Designing a minibinder for the DNA-binding protein HU

The target is DNA-binding protein HU from Pilibacter termitis, or possibly one domain of it: MIGKQELVEELANRTGLSKKEAKLAHETIFQLIQEQLAKGKRVKLVGFGAFFVKTRVAHIGIHPTTRERIQVPETNVPLFRPGTHLRKAINQRGVE

The starting binder, which serves as the first parent: SDKDQTDEEALENLRLAAIIAKTVKEKSKSKRVLAITAITWVDMTMAPKARRKAKKAIRRTLKKAKDAKDFVKRFEKYVEEQ

Backbone model:
């Protein structure tokens, strides 16, 4: 599993930034993405996919463990729509 | 598709690149760090033609700027003129 530390190290390696500088760049970019989504705006990453927010209306659901009927309130959820390039990239495994 | 970005969407992503540079300036005095972060944003969000134009402008701004503060001032002016 790859997390923030590994992404920051790779960014530093590819850009020539120090790890501290790459961490700042990484954090600033993701903070901006979060801020745009919080405003309900889409963030399109060209050649990769798009982040957006969907509002789920309130409904009655069934708890998967207890099987009880529960009230599920209206919520906003962040979603990701993969683009064509990403979908193709993850299906090229058989070529290797 | 990469070709479906409207001029207004491109301009908004260019404005966000300036906001990123200004935000990074709060914690870094390196104009290079500001420029690289702005370029990364442009690479991630803009269609090819607008991307190339924006990256060229950022690199030109980096070359001319005295420091990080001057970088932000010059890049904000460029964005306003677009």
């Amino acid at each position: 599993m790859i997390g923030k530390q590994e992404l920051v190290e790779e960014l530093a390696n590819r850009t020539g930034l120090s790890k501290k500088e790459a961490k700042l760049a990484h954090e600033t970019i993701f903070q901006l993405i979060q801020e745009q989504l919080a405003k309900g705006k889409r963030v399109k990453l060209v050649g990769f996919g798009a982040f957006f927010v969907k509002t789920r209306v309130a409904h009655i659901g069934i708890h998967p463990t207890t099987r009880e009927r529960i009230q599920v309130p209206e919520t906003n959820v962040p979603l990701f729509r993969p683009g064509t390039h990403l979908r193709k990239a993850i299906n090229q495994r058989g070529v290797e | 598709s990469d070709k479906d970005q409207t001029d207004e969407e491109a301009l908004e992503n260019l404005r966000l690149a300036a906001i990123i540079a200004k935000t990074v300036k709060e914690k870094s005095k390196s104009k290079r760090v500001l420029a690289i972060t702005a370029i990364t944003w442009v690479d991630m969000t803009m269609a090819p033609k607008a991307r190339r134009k924006a990256k060229k402008a950022i690199r030109r701004t980096l070359k001319k700027a005295k420091d990080a503060k001057d970088f932000v001032k010059r890049f904000e002016k460029y964005v306003e003129e677009q």

All structures and outcomes here are computed predictions, untested by experiment.

1. Problem: K27, in the binder's first helix, rests against target L24. In the model, does K27E tighten or loosen the complex? Solution: It loosens it greatly, and the swap is dropped. E27 still touches L24, so the contacts do not explain the loss. One possibility is that the new negative charge is unwelcome on a target helix that also carries E21.

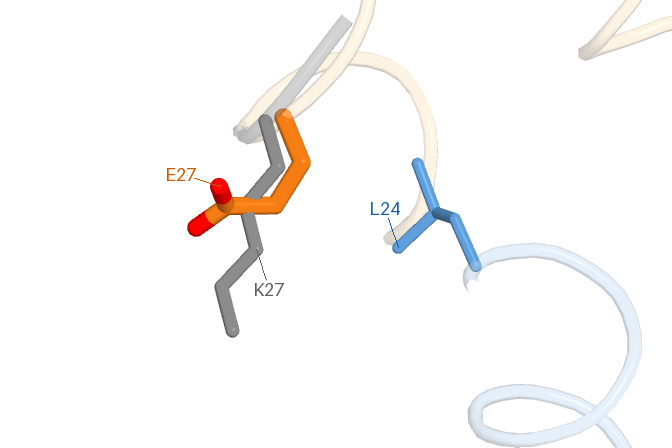
K27E beside target L24, with the old side chain in gray, the new one in orange and the target residue in blue. Dashes in these pictures mark polar contacts in a single prediction; the description keeps to bonds found in a majority of the models.

2. Problem: R32, in the binder's second helix, hydrogen-bonds to the backbone of target T15. Does R32K weaken the predicted interaction? Solution: Yes, sharply, and the parent stands. K32 finds no lasting contact, although binder I20 gains one with target I29. Lysine keeps the charge but is shorter, so arginine's reach and hydrogen bonding may be what count in this parent.

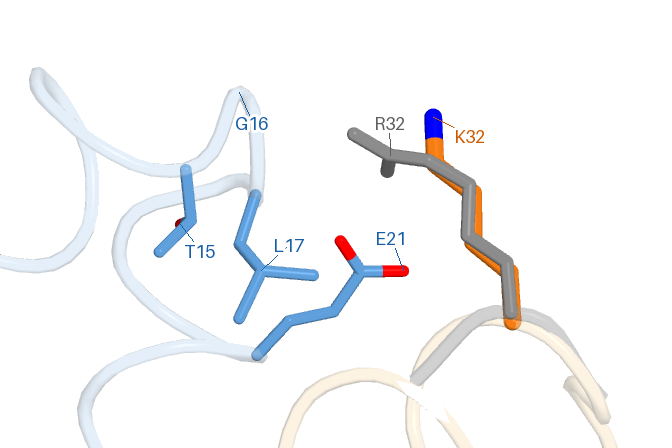
R32K with target T15, G16, L17 and E21.

3. Problem: Binder T23, in the first helix, lies against target T28. Would T23N be expected to bind any differently from the parent? Solution: Yes, more strongly, and this variant becomes the parent. N23 only grazes T28, so no added contact accounts for the gain. Removing a branched side chain here may let the helices settle together more comfortably.

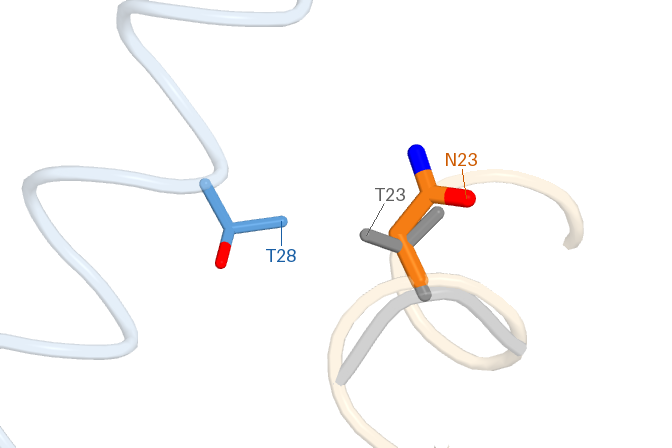
T23N beside target T28.

4. Problem: With N23 in place, binder R32 still hydrogen-bonds to the backbone of target T15. Does R32K tighten or loosen this modelled complex? Solution: It loosens it greatly, so R32 stays. K32 leans on target L17, but that contact apparently cannot stand in for the lost hydrogen bond.

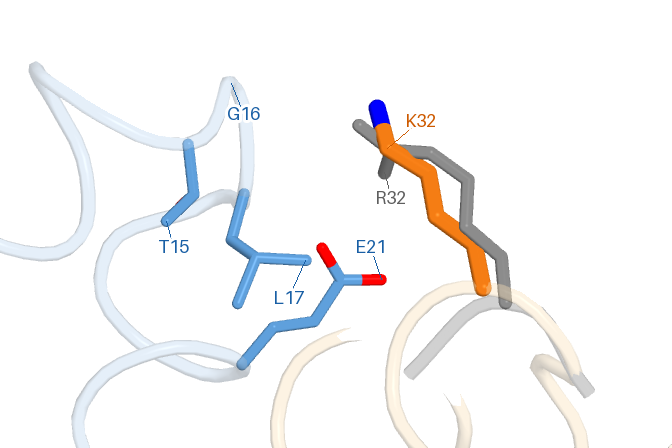
R32K near target T15, G16, L17 and E21.

5. Problem: Binder R32 makes its bond to target T15 where a target helix gives way to a loop. Does R32I weaken the computed interaction? Solution: Yes, severely, and the swap is discarded. The model cannot place this variant reliably, so its contacts are unknown. A short, nonpolar side chain cannot donate a hydrogen bond, which is a plausible cause.

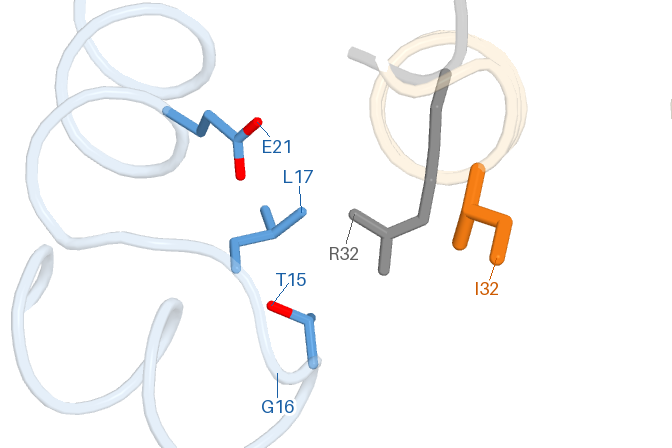
R32I with target T15, G16, L17 and E21.

6. Problem: Binder V33, in the second helix, sits against target E21. Would V33L change how the binder is predicted to bind? Solution: Yes, it binds far more weakly in the model, and V33 is kept. L33 touches target L17, E21 and L24, while binder I36 loses target T15. The longer side chain probably props the helix away from its seat, so touching more residues need not mean a better fit.

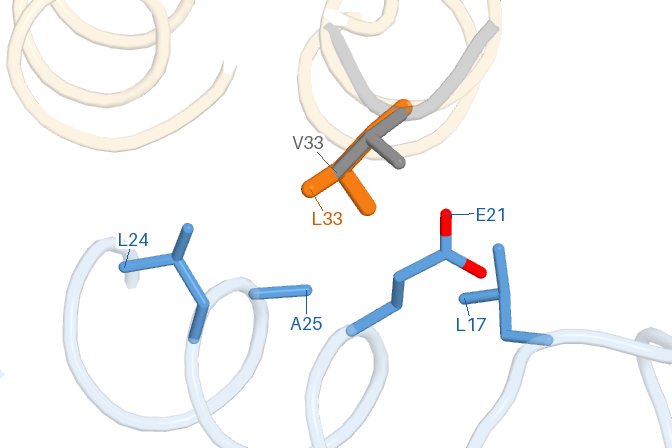
V33L among target L17, E21, L24 and A25.

7. Problem: Binder T40, in the second helix, contacts target I29. In the model, does T40L tighten or loosen the complex? Solution: It tightens it, and L40 joins N23 in the parent. L40 keeps I29 and also reaches target L11. Elsewhere, binder D2 gains contact with target V46 and a hydrogen bond to the G47 backbone, while binder M44 loses target L45. Leucine likely fills a hydrophobic space that the small, partly polar threonine leaves open.

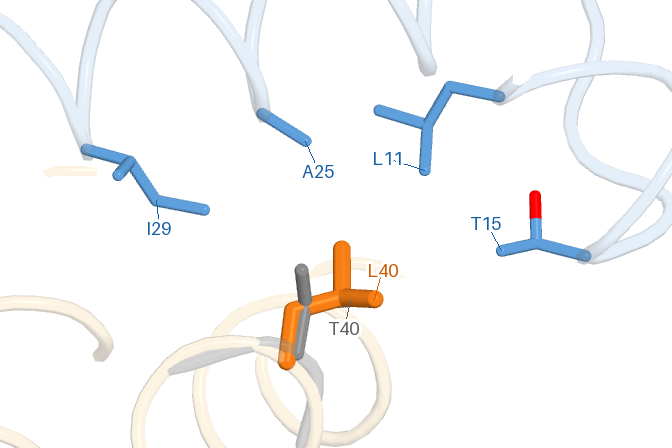
T40L with target L11, T15, A25 and I29.

8. Problem: Binder I36, in the second helix, lies across target T15 and L17. Does I36T weaken the predicted interaction? Solution: No, it is essentially unaffected, and the parent is retained. T36 touches the same two residues. Threonine branches close to the backbone as isoleucine does, and that shared shape seems sufficient here despite the added hydroxyl.

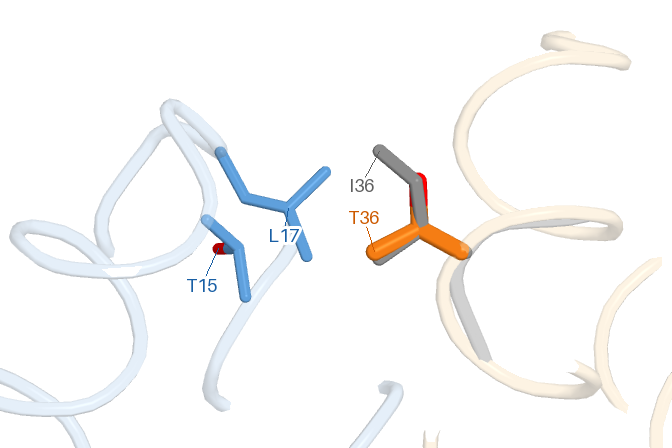
I36T beside target T15 and L17.

9. Problem: Binder L16, in the first helix, meets target L32 and Q36. Would L16A be expected to bind any differently from the parent? Solution: Yes, more weakly, so L16 stays. A16 only brushes L32 and no longer reaches Q36. Alanine suits a helix well, but its single methyl group probably covers too little of this surface.

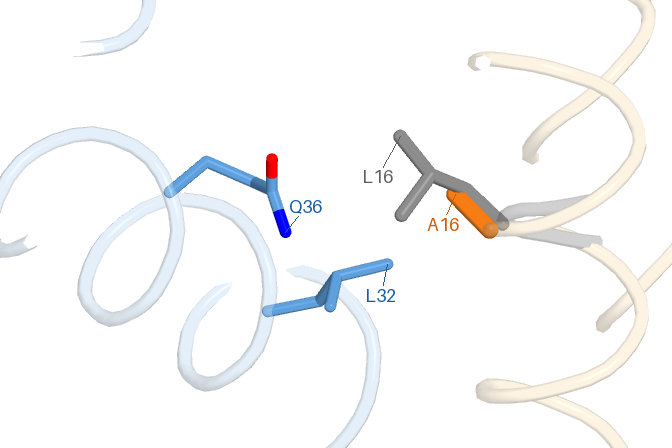
L16A beside target L32 and Q36.

10. Problem: Binder L34, in the second helix, has no consistent contact with the target. Does L34A tighten or loosen the modelled complex? Solution: Neither to any clear degree, and the parent stands. A34 also stays off the target, and binder V24 loses its contact with target L24 at no evident cost. Trimming this leucine is probably tolerated because it lies outside the interface.

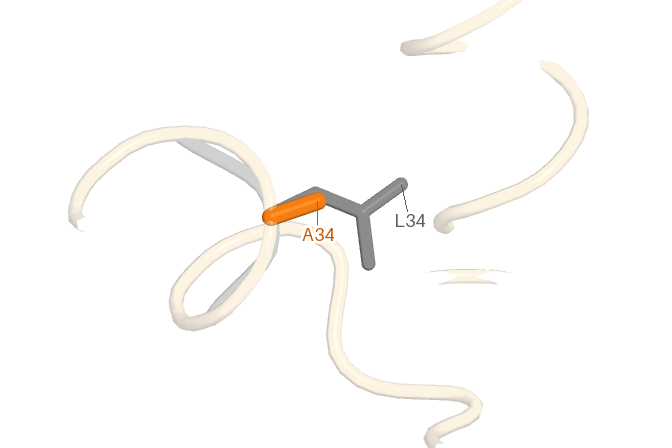
L34A, with no target residue close enough to be drawn.

11. Problem: Binder L16 offers a nonpolar side chain to target L32 and Q36. Does L16R weaken the computed interaction? Solution: Yes, and the swap is dropped. R16 keeps both contacts and adds hydrogen bonds to Q36 and the backbone of target R42. Those bonds may not repay the cost of partly burying a positive charge near target K41 and R42. Together with the alanine variant, this suggests a need for nonpolar bulk.

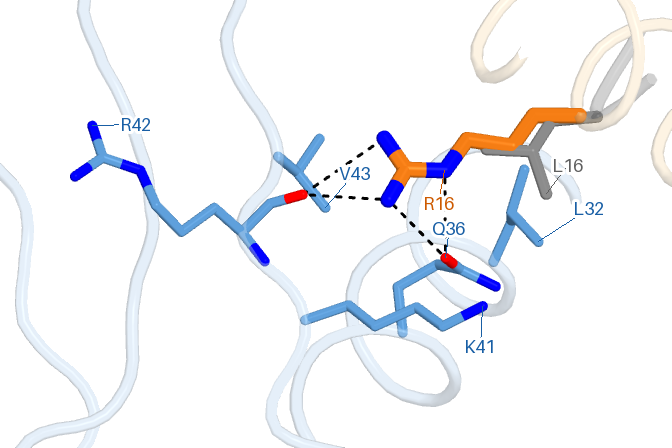
L16R with target L32, Q36, K41, R42 and V43.

12. Problem: Binder I20, in the first helix, nestles against target T28, I29 and L32. Would I20L make any difference to predicted binding? Solution: Essentially none, and I20 is kept. L20 reaches the same three residues. The two side chains match in size and are both hydrophobic, and this patch appears to accept either branching pattern.

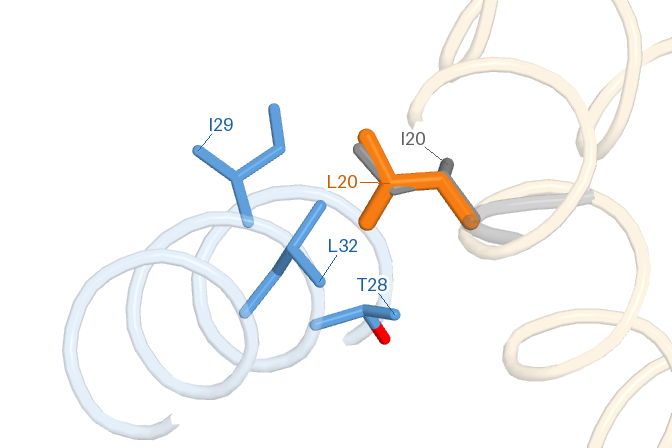
I20L among target T28, I29 and L32.

13. Problem: Binder W41, in the second helix, covers target I29, L32 and I33. In the model, does W41Q tighten or loosen the complex? Solution: It loosens it drastically, so W41 stays. No trustworthy arrangement emerges from which to read Q41's contacts. The broad tryptophan ring likely anchors the binder on this hydrophobic patch, a job for which the smaller, polar glutamine is poorly suited.

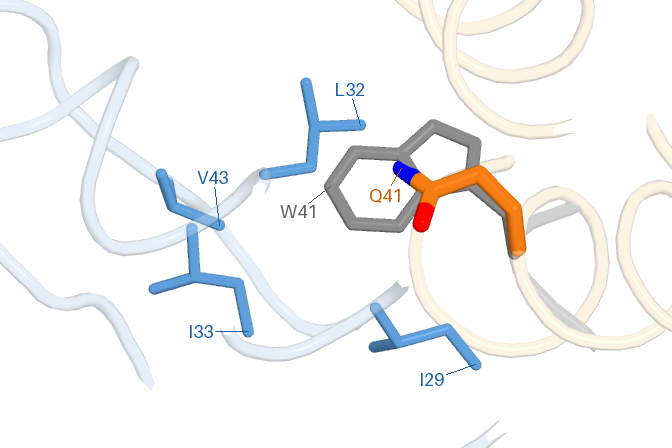
W41Q laid onto the parent's pose, with target I29, L32, I33 and V43.

14. Problem: Binder I19, in the first helix, makes only glancing contact with target L32. Does I19T weaken the predicted interaction? Solution: No, it is about the same, and the parent is unchanged. T19 skims L32 just as lightly. A residue at the rim probably buries too little surface for its polarity to matter much.

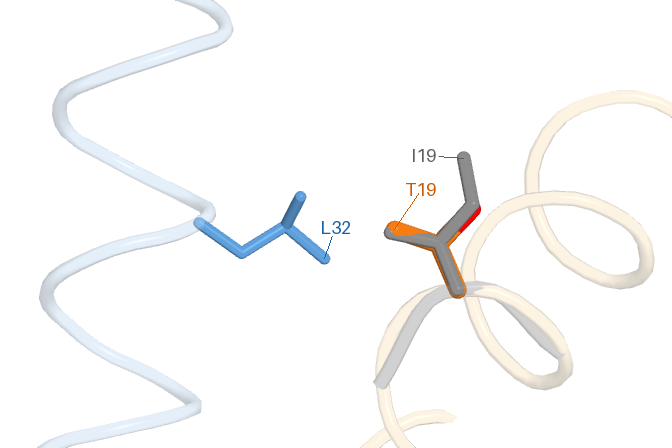
I19T beside target L32.

15. Problem: Binder T37, in the second helix, fits against target A25 and I29. Would T37I be expected to bind any differently from the parent? Solution: Yes, far more weakly, and the swap is discarded. I37 keeps A25 but loses I29, and binder L40 loses I29 too. The space seems too tight for isoleucine, whose extra bulk may displace the neighbouring turn of helix. Loss of the hydroxyl could also contribute.

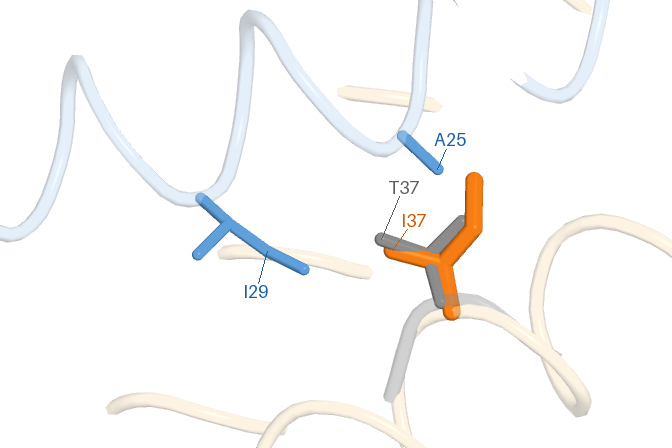
T37I beside target A25 and I29.

16. Problem: Binder N23 lightly touches target T28. Does N23R tighten or loosen the modelled complex? Solution: Neither, and N23 is kept. R23 forms a salt bridge with target E35, but exposed charge pairs often gain little because water already satisfies both partners. Arginine, like asparagine, lacks threonine's branch next to the backbone, which may be why the two fare alike.

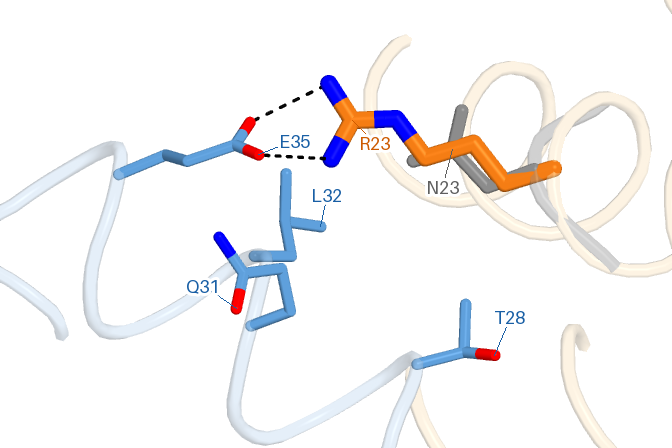
N23R with target T28, Q31, L32 and E35.

17. Problem: In the parent carrying N23 and L40, binder R32 only skims target T15, G16 and L17. Does R32K weaken the predicted interaction? Solution: No, it is essentially unaffected, and the parent keeps R32. K32 holds no persistent contact. Arginine's hydrogen bond to T15 is already absent in this parent, which probably explains why a previously costly swap now has little to take away.

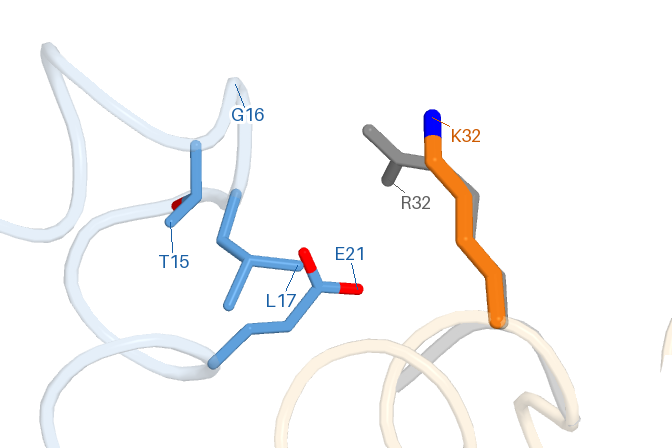
R32K alongside target T15, G16, L17 and E21.

The best design carries T23N and T40L and is predicted to bind far more strongly than the starting binder: SDKDQTDEEALENLRLAAIIAKNVKEKSKSKRVLAITAILWVDMTMAPKARRKAKKAIRRTLKKAKDAKDFVKRFEKYVEEQ

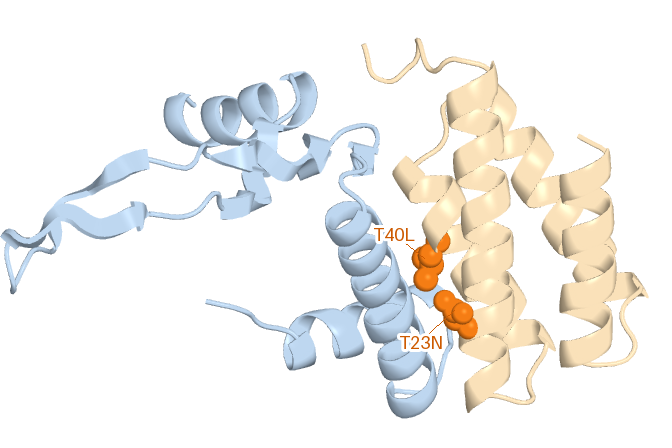
The whole final complex, with the target in pale blue, the binder in pale orange and the changed side chains, N23 and L40, as orange spheres.

Against this target, the predictions favor two helices that cover the hydrophobic surface around target I29 and L32. On the binder's second helix, they favor a large aromatic at W41 and a leucine at position 40 long enough to reach target L11, with compact side chains at V33 and T37. On the first helix, they favor nonpolar bulk at L16, isoleucine or leucine at position 20, and lysine over glutamate at 27. Asparagine is preferred to threonine at 23, where arginine does about as well.

In the final model, binder D2 forms a salt bridge with target K44 and a hydrogen bond to the G47 backbone, and binder M44 pairs backbone to backbone with target V46, though no variant tests either residue. Arginine is the safest choice at binder position 32, where it appears to matter when it bonds to the backbone of target T15. Binder positions 19, 34 and 36 each tolerate the smaller residue tried.

The predictions argue against enlarging binder V33 or T37, shrinking or charging L16, trading W41 for a smaller polar residue, and reversing the charge of K27. Overall, they reward a close hydrophobic fit more than additional hydrogen bonds or salt bridges at the rim.